# Mutating a nanobody against a Paenibacillus DUF7716 protein

The starting design was a nanobody (VHH) that sat against its target, a DUF7716 domain-containing protein from Paenibacillus, using framework residues as well as all three CDR loops. Every structure and binding outcome here was a computed prediction, untested by experiment.

Target sequence: MDKLLKFEEVLLYSNKFSWADSLFLPVSKDWSISSYCAVLNMDDLEDDEELPQFALENNLIYALNMSDVQDMVKNAKEQRPELSVFELFDAFLYYYQNDAFMLFE

Starting nanobody: EVQLQASGGGLVQPGGSLRLSCAASGITISDLRMSWYRQAPGKQREVVATILSDGDTMYQDSVEGRFTISRDMAKNTVYLQMNSLKPEDTAVYFCNADNLLREGEHYWGQGTQVTVSS

Here is the predicted structure of the unmutated complex.
């Protein structure tokens, strides 16, 4: 069932979501761990739909596939097992902007 | 100085129950996002349950319906009630908190061992 989530929930509990779904975040792109977001299936879109209706109704845009979010989280935890959600968010933004994993040094 | 003290671990049989406690000092728990994590031998530490400042809760799928996170504001303590315990719940359990007033600050308690065995 489609619902709004806080982004921190997706970052902390990424493995609860299907790898086949996609992450949607606010169109404003002033994202934070408190941003409302959604994890939605894009496979069932009609021919005349570019985004799920739930995303349109809530002013969300496509950000990443959940498989990429899950890979990013796994990589970050392998580098730093004791990450905070703020550090996971920083790693997410880096991945989103650079298509590469952030290195924690 | 902010400190988290976890306690309540032990040895129980499958199907048994335990309640873990995480007492906070140096900060009120209303200013924290608190989680329980666990780490089994040879595995990565994983989040188990989270309670937000507004009282909303989140659970890992493997424990949902069996574990309950709660808090007592008067005792400045967060609890994890673990029911219907299974051998796969065997791990060291850690409490963790993120400071909602100072982003980036987070705290870990010492672990408490939970062992579920016949």
């Amino acid at each position: 069932m489609d619902k709004l989530l806080k982004f921190e929930e997706v970052l902390l509990y990424s493995n609860k979501f299907s790898w086949a779904d996609s992450l949607f975040l606010p169109v404003s792109k002033d994202w934070s761990i408190s941003s409302y977001c959604a994890v939605l299936n894009m496979d069932d879109l009609e021919d005349d739909e570019e985004l799920p209706q739930f995303a349109l109704e809530n002013n969300l845009i496509y950000a990443l596939n959940m498989s990429d979010v899950q890979d990013m989280v796994k990589n970050a935890k392998e580098q730093r097992p004791e990450l905070s959600v703020f550090e996971l968010f920083d790693a997410f933004l880096y991945y989103y902007q650079n298509d590469a994993f952030m290195l924690f040094e | 100085e902010v400190q988290l003290q976890a306690s309540g671990g032990g040895l129980v049989q499958p199907g048994g129950s335990l309640r873990l406690s995480c007492a906070a000092s140096g900060i009120t728990i209303s200013d924290l996002r608190m989680s329980w994590y666990r780490q089994a031998p040879g595995k990565q530490r994983e989040v188990v349950a989270t309670i937000l400042s507004d009282g909303d809760t989140m659970y890992q799928d493997s424990v949902e319906g069996r574990f309950t996170i709660s808090r007592d504001m008067a005792k400045n303590t967060v609890y994890l009630q673990m029911n219907s315990l299974k051998p796969e719940d065997t791990a060291v359990y850690f409490c963790n908190a993120d400071n909602l007033l100072r982003e980036g600050e987070h705290y870990w308690g010492q672990g408490t061992q939970v062992t579920v065995s016949s």

Numbering runs sequentially along each chain and follows no antibody scheme. The binder's Val47, Thr50 and Met58 gathered around target Tyr13, while its Tyr59, Asp61 and Glu64 engaged target Lys16. Binder Arg33 formed a salt bridge with target Glu8, and framework Arg45 and Trp108 met target Glu82. In CDR3, Glu103 and His106 rested on target Phe86 and Ser84, respectively.

## The loops facing target Glu8 and Phe86

Step 1 combined Leu52Gln in CDR2 with Asp98Trp in CDR3, and predicted affinity decreased sharply. Leu52 had grazed target Glu8, and Asp98 had lightly touched target Ser84, Val85 and Phe86. The variant could not be placed reliably. Tryptophan may have been too bulky there, though neither mutation was tested alone.

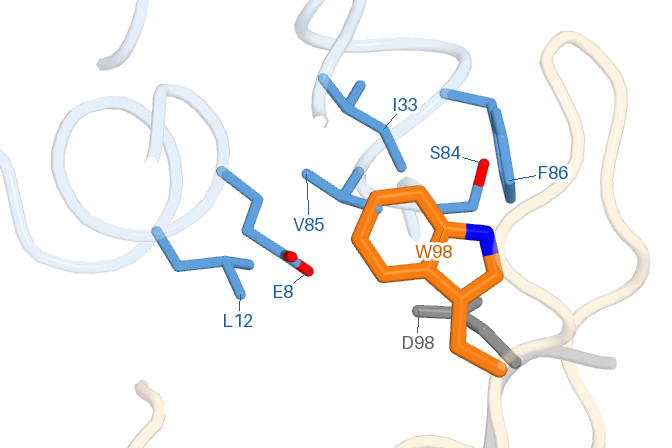
Asp98Trp overlaid on the parent pose, with the old side chain gray, the new one orange and target residues, including Ser84, Val85 and Phe86, blue. The close-ups each come from a single predicted structure, whose polar contacts are dashed; the description keeps to bonds found in a majority of the models.

Step 2, Arg33Phe in CDR1 with Glu103Leu in CDR3, greatly reduced predicted binding. No dependable pose emerged. Phenylalanine cannot reproduce arginine's salt bridge to target Glu8, a plausible cost, although the side chain against target Phe86 had changed too.

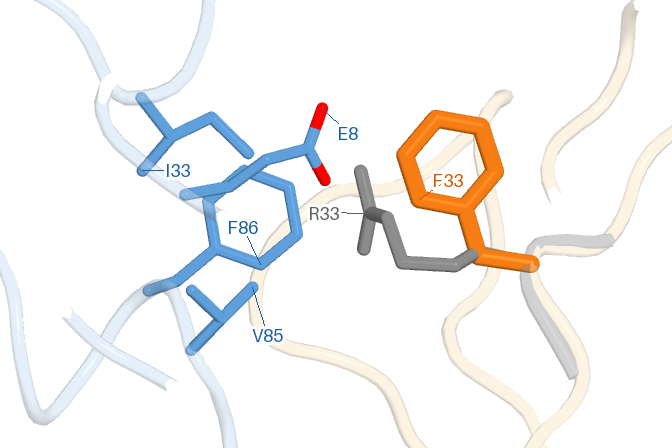
Arg33Phe overlaid on the parent pose near target Glu8, Ile33, Val85 and Phe86.

With Arg33Ile and the CDR2 mutation Thr50Met in step 3, predicted affinity fell steeply. The binder's placement became uncertain. Besides the charge facing target Glu8, this pair removed the small hydroxyl-bearing residue that had packed against and hydrogen-bonded to target Tyr13. Either loss could have mattered.

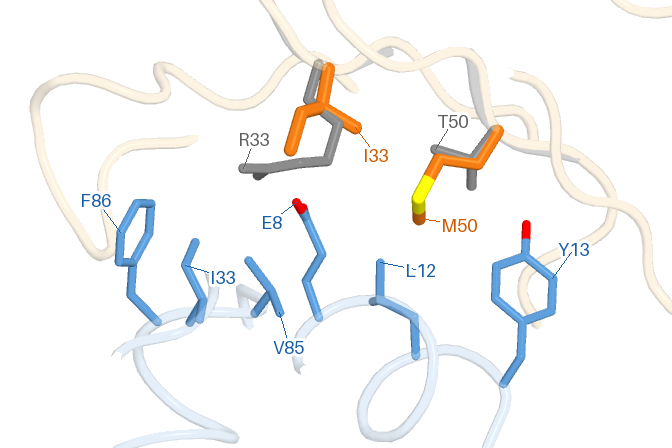
Arg33Ile and Thr50Met overlaid on the parent pose near target Glu8, Leu12 and Tyr13.

Step 4 paired Leu52Lys with His106Arg in CDR3, and predicted binding was much reduced. A lysine near target Glu8 looks complementary on paper, but no convincing complex formed to show such a pairing. Replacing the histidine on target Ser84 may also have hurt.

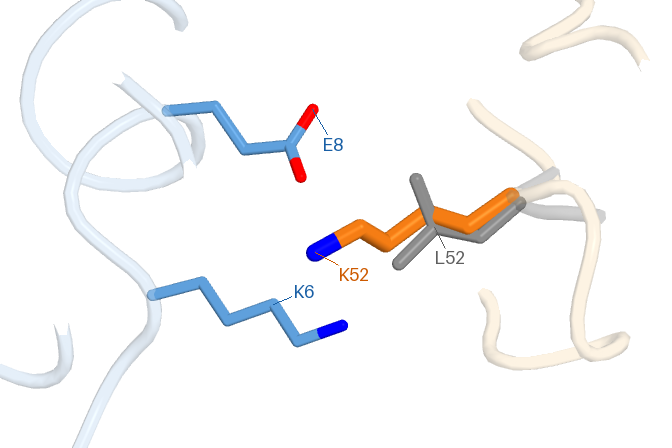
Leu52Lys overlaid on the parent pose beside target Lys6 and Glu8.

## CDR3 and the target's Ser84 to Phe86 stretch

Step 5 brought Thr57Ile in CDR2 and Asp98Glu in CDR3, and predicted affinity increased greatly. Position 57 had no lasting target contact before or after. Where Asp98 had only brushed the surface, Glu98 packed against target Ser84 and Val85 and hydrogen-bonded to the Val85 backbone. Its extra methylene probably supplied the reach, though an indirect contribution from Ile57 cannot be excluded.

The pose also shifted, bringing binder Arg33 against target Leu12, binder Leu100 against target Glu8, and framework Gln44 into a hydrogen bond with the backbone of target Lys74. This variant replaced the starting design as the parent sequence.

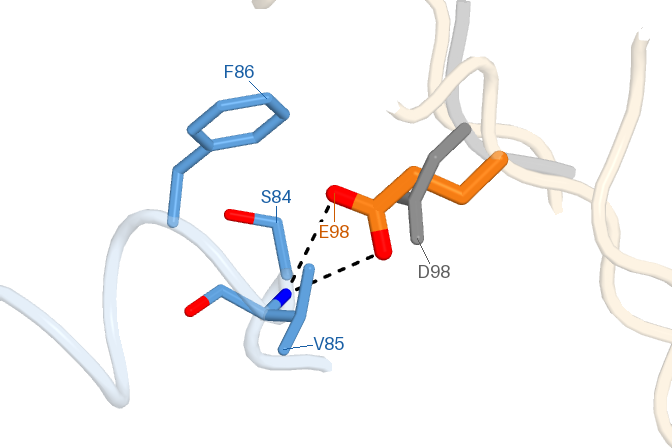
Asp98Glu with target Ser84, Val85 and Phe86.

Three adjacent CDR3 mutations in step 6, Glu98Tyr, Asn99Asp and Leu100Phe, strongly reduced predicted binding. In the parent, Asn99 had skimmed target Phe86 and Leu100 had lain against target Glu8 and Ile33. The variant had no trustworthy pose, perhaps because two new rings crowded the loop while Glu98's hydrogen bond was given up.

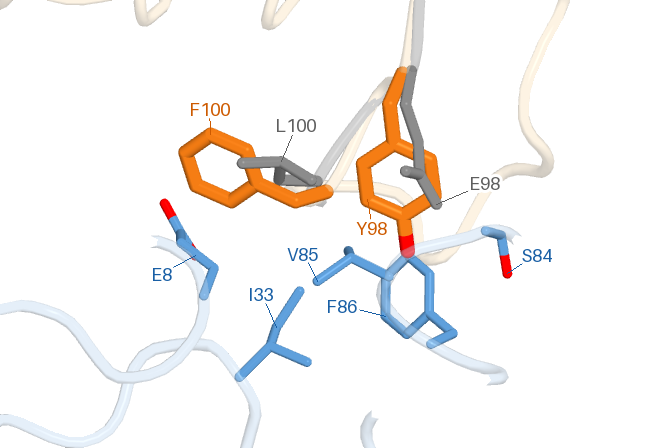
Leu100Phe and Glu98Tyr overlaid on the parent pose near target Glu8, Ile33 and Val85.

Step 7 tried Leu100Thr and His106Met, both in CDR3, and predicted affinity dropped a long way. The nanobody adopted a different pose. Position 100 moved from target Glu8 and Ile33 to Leu4 and Tyr36, and position 106 left target Ser84 for a faint contact with Lys6. With the whole binder relocated, little could be inferred about either side chain's fit at the original site.

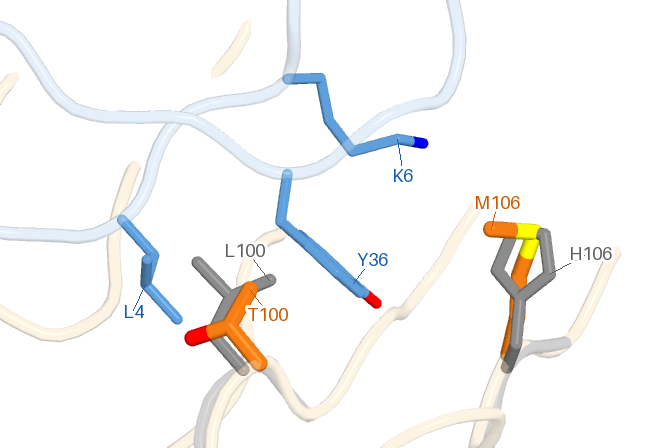
Leu100Thr and His106Met by target Leu4, Lys6 and Tyr36, with the old binder overlaid on the new pose.

After Glu98Tyr and Glu103Asp in step 8, predicted binding was far weaker. No reliable arrangement was found. Tyrosine again displaced the glutamate bonded to target Val85. Glu103 had been sitting near the like charge of target Asp90, and aspartate kept that charge while offering less side chain to lay on target Phe86.

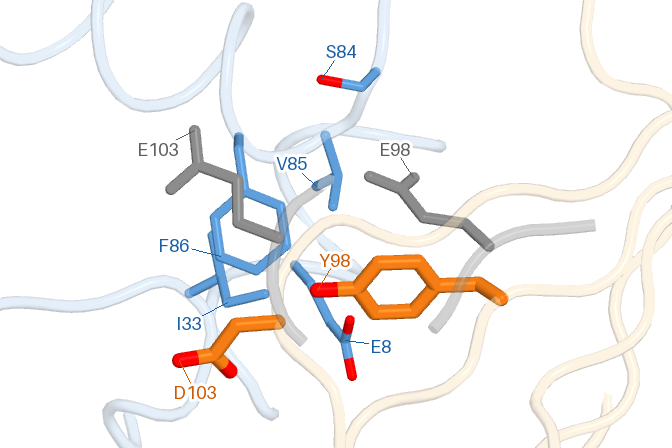
Glu98Tyr and Glu103Asp with target Ser84, Val85 and Phe86.

## CDR2 near target Glu9 and CDR3 near target Asp90

Step 9 made Leu52Val and Glu103Ile, giving a large decrease in predicted affinity. The complex could not be modelled with confidence. Valine shortened a residue that had scarcely reached target Glu8 and Glu9. Isoleucine removed the negative charge near target Asp90, but any relief from that was insufficient in this pairing.

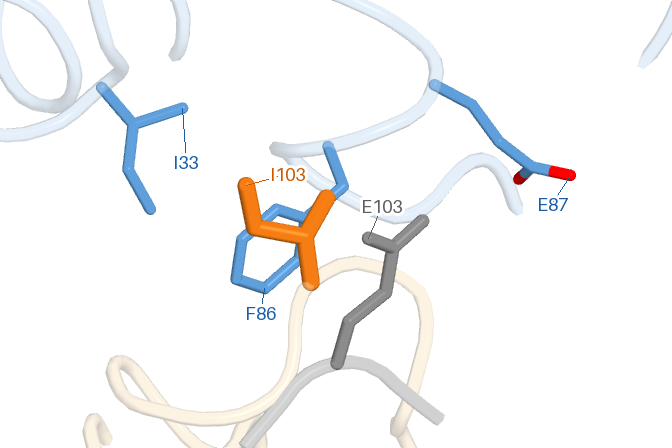
Glu103Ile overlaid on the parent pose near target Ile33, Phe86 and Glu87.

Step 10 made Leu52Phe, Leu100Thr and Glu103Arg, and predicted binding improved. Phe52 spread across target Glu8, Glu9, Leu12 and Tyr13, a surface that leucine had hardly used. Arg103 still lay on target Phe86 and turned the like-charge approach to Asp90 into a salt bridge. Thr100 kept target Ile33 but no longer packed against Glu8.

Elsewhere, binder Asp54 gained a salt bridge with target Lys6, and binder Met58 reached target Lys16. The broader ring and the charge reversal were the likeliest contributors, although neither was isolated. All three mutations entered the parent sequence, including the threonine that had accompanied a poor result in step 7.

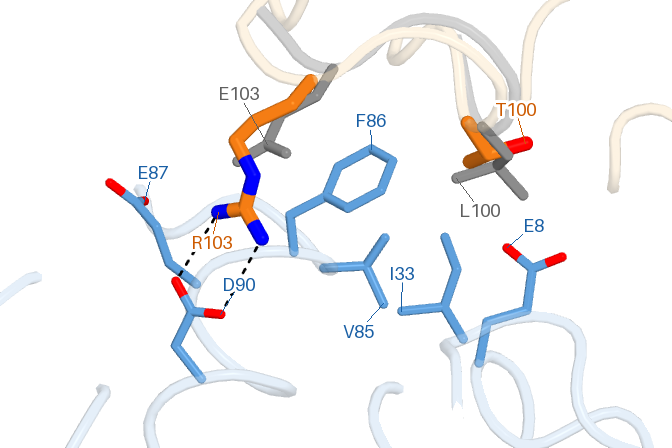
Leu100Thr and Glu103Arg with target Glu8, Ile33, Phe86 and Asp90.

In step 11, Phe52Glu and Asp56Tyr in CDR2, together with Arg103Lys, cut predicted affinity severely. There was no credible pose to inspect. Tyrosine removed an acid near target Glu9 and lysine preserved the positive charge at 103, but Glu52 swapped a packing ring for a new acid beside target Glu8 and Glu9, making it the likeliest culprit.

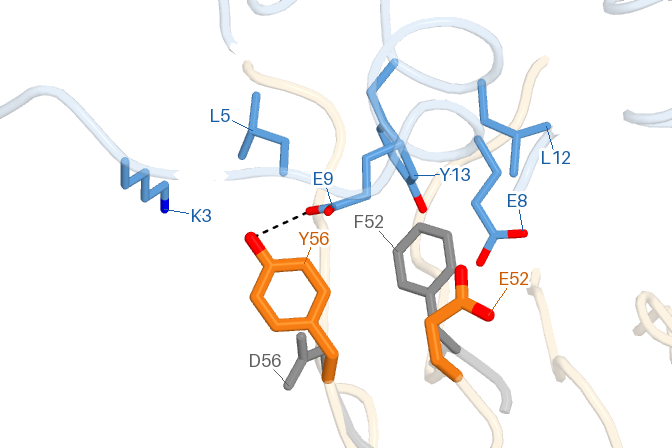
Phe52Glu and Asp56Tyr with target Glu8, Glu9, Leu12 and Tyr13.

Step 12 trimmed CDR3 with Thr100Ser and Leu101Ala, leaving predicted binding essentially unchanged. Ser100 traded packing on target Ile33 for a hydrogen bond to Glu8, and Ala101, like leucine, only brushed target Phe86. Binder Arg33 picked up a salt bridge to target Glu8 and contact with Val85. Gains and losses apparently balanced, and the parent sequence was kept.

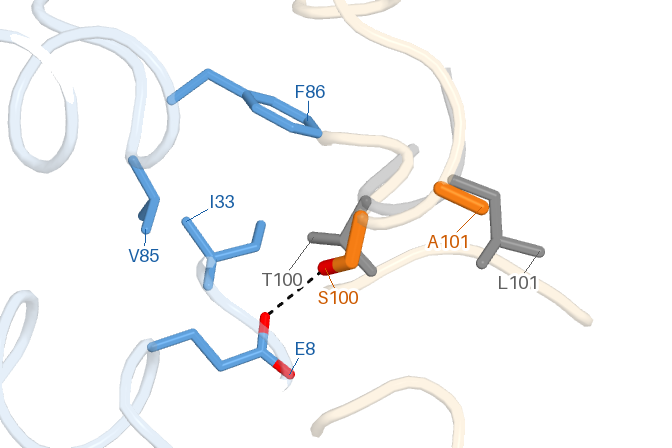
Thr100Ser and Leu101Ala with target Glu8, Ile33, Val85 and Phe86.

Step 13 combined Phe52Asn and Met58Leu in CDR2 with Arg102Met in CDR3, and predicted binding was heavily reduced. The pose was left unresolved. Arg102 had been marginal at target Phe86, whereas Phe52 and Met58 had both covered target Glu9 and Tyr13, so disturbed CDR2 packing seemed the more probable cause.

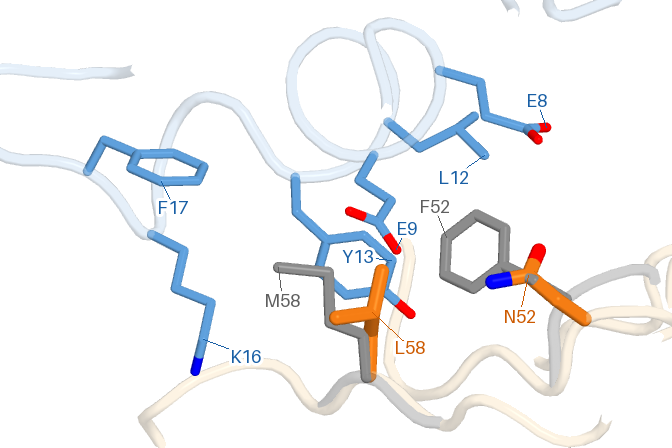
Met58Leu and Phe52Asn overlaid on the parent pose near target Glu9, Tyr13 and Lys16.

## Binder position 103 and its surroundings

With Asp56Leu and Tyr59Ser in CDR2 and Arg103Tyr in CDR3, step 14 decreased predicted affinity. The binder docked differently. Leu56 met target Lys3, and Ser59 lacked the backbone hydrogen bond that Tyr59 had made to target Lys16. Tyr103, which cannot form a salt bridge, lay on target Leu4 and Tyr36 instead of Phe86 and Asp90.

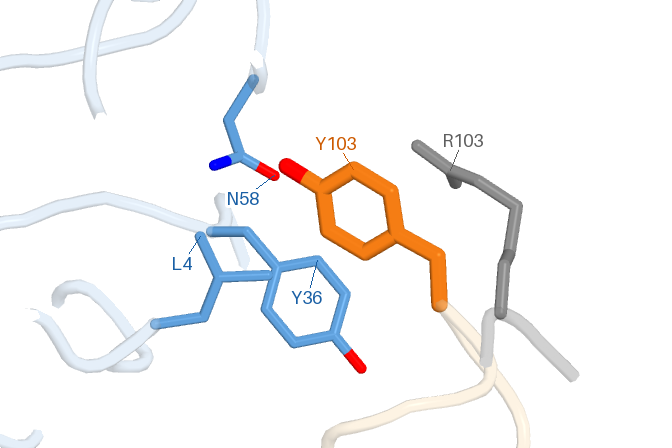
Arg103Tyr by target Leu4, Tyr36 and Asn58, with the old binder overlaid on the new pose.

Step 15, Asn99Ser with Arg103Trp, lowered predicted affinity substantially. Position 99 stayed at the fringe of target Phe86, and Trp103 still packed on that ring, but the salt bridge to target Asp90 was gone. Despite the accompanying mutation, this was the clearest suggestion that packing alone was not enough at 103.

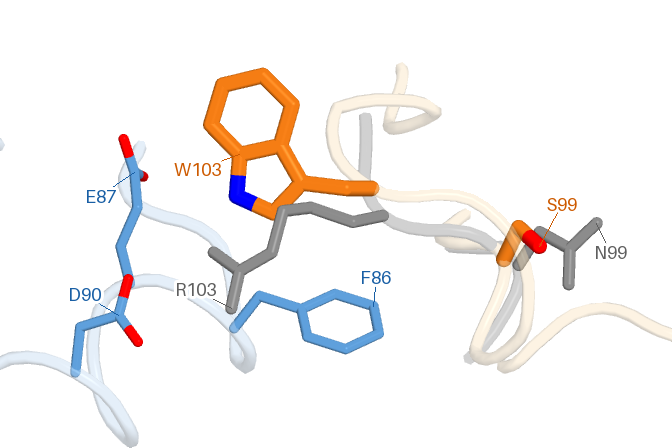
Arg103Trp and Asn99Ser with target Phe86, Glu87 and Asp90.

Thr100Tyr and Arg103Thr followed in step 16, and predicted binding was greatly reduced. Tyr100 gave up target Ile33 and merely grazed Glu8, while the short Thr103 found no consistent partner. As the pose shifted, binder Arg33 lost target Leu12 and binder Gln44 lost target Lys74 and Lys77, so the disruption spread well beyond CDR3.

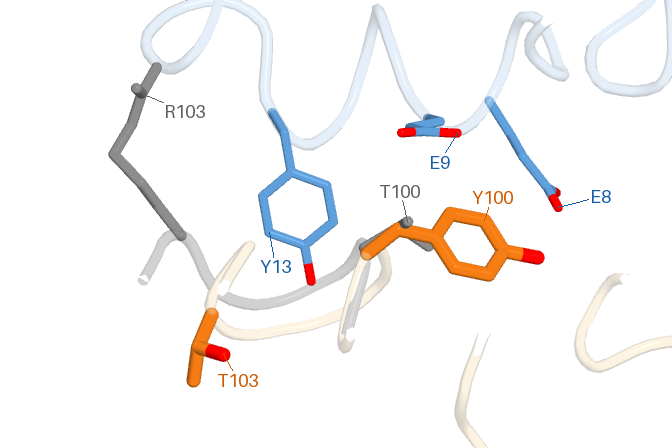
Thr100Tyr and Arg103Thr by target Glu8, Glu9 and Tyr13, with the old binder overlaid on the new pose.

Step 17 introduced Glu98Asp and Arg103Pro, and predicted affinity decreased sharply. In a different pose, Asp98 formed a salt bridge with target Lys6 and a hydrogen bond with Tyr36, which the binder's Pro103 also touched. These contacts apparently could not replace the earlier ones with target Val85, Phe86 and Asp90. Proline may also have constrained the loop.

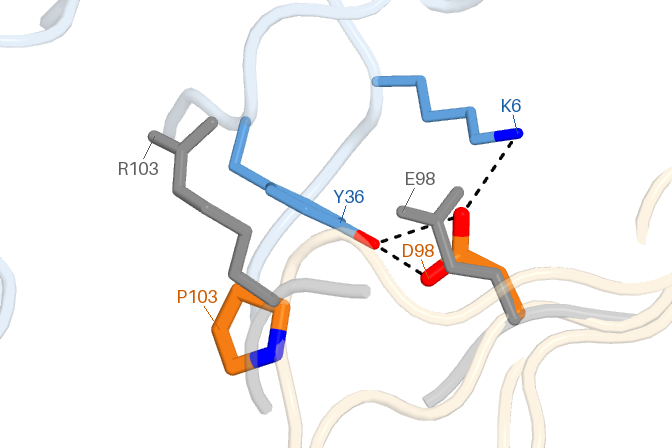
Glu98Asp and Arg103Pro by target Lys6 and Tyr36, with the old binder overlaid on the new pose.

## CDR2 along target Tyr13 and Lys16

Step 18 tested Phe52Asn, Met58Phe and Leu101Phe, which reduced predicted binding. Asn52 exchanged broad packing for a hydrogen bond to target Glu8. Phe58 retained target Glu9 and Tyr13 but not Lys16, which also lost its salbridge partner, binder Asp61. Phe101 remained peripheral to target Phe86. Binder Arg33 gained contacts with target Glu8 and Val85, and binder Asp56 no longer sat close to target Glu9, yet the losses seemed to weigh more.

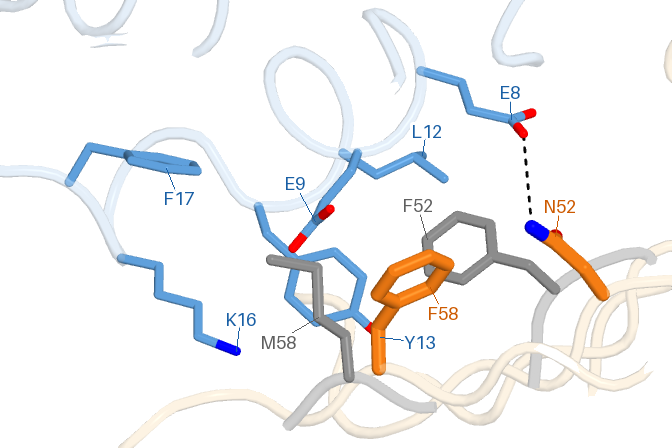
Met58Phe and Phe52Asn with target Glu8, Glu9, Tyr13 and Lys16.

In step 19, Arg33Asn, Met58Leu and Tyr59Thr produced a steep fall in predicted affinity. The original residues had engaged target Glu9, Leu12, Tyr13 and Lys16 between them. Shortening all three may have loosened that patch, but without a reliable pose the cause stayed open.

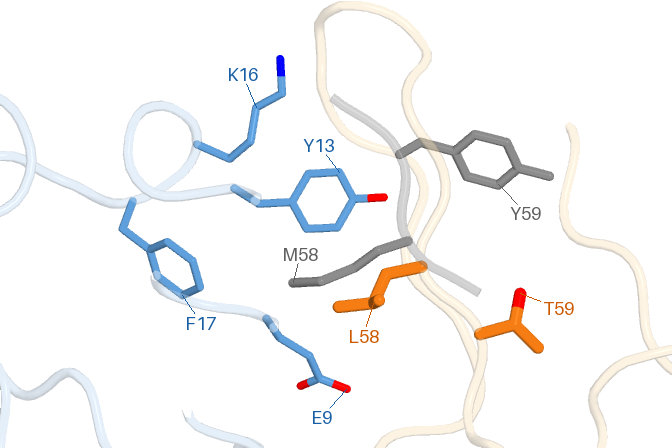
Met58Leu and Tyr59Thr with target Glu9, Tyr13, Lys16 and Phe17.

## The whole interface

The best design was the parent sequence from step 10, carrying Leu52Phe, Thr57Ile, Asp98Glu, Leu100Thr and Glu103Arg. Its interface was confidently modelled, and its predicted binding was greatly improved over the start.

Final nanobody: EVQLQASGGGLVQPGGSLRLSCAASGITISDLRMSWYRQAPGKQREVVATIFSDGDIMYQDSVEGRFTISRDMAKNTVYLQMNSLKPEDTAVYFCNAENTLRRGEHYWGQGTQVTVSS

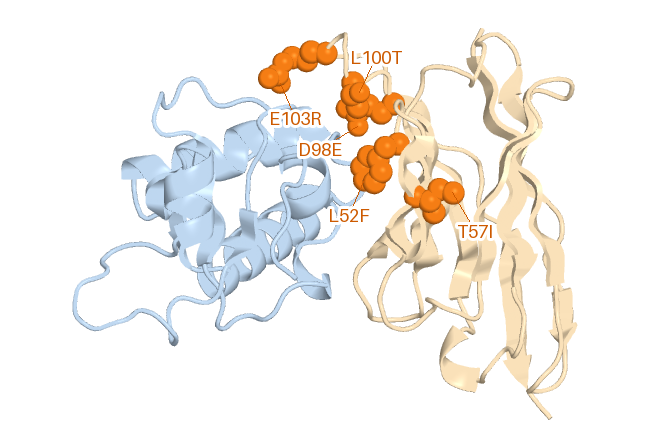
The final complex, with the target pale blue, the binder pale orange and side chains that differ from the start as orange spheres.

Because mutations always came in groups, the preferences at single positions remained inferences. The predictions favored a binder with an aromatic ring at 52 over target Leu12 and Tyr13, a glutamate at 98 long enough to reach the target's Val85 backbone, and an arginine at 103 that could both lie on target Phe86 and pair with Asp90. They also favored retaining the binder's Arg33, Thr50, Met58, Tyr59 and His106. Framework residues, never mutated here, supplied further contacts with target Tyr13, Lys16 and the region from Lys74 to Glu82.

Small side chains were tolerated at binder positions 100 and 101. The predictions disfavored variants with bulky aromatics at 98, small or polar residues at 52, or an uncharged residue at 103, and every variant that moved to a different pose near target Tyr36 had lower predicted affinity.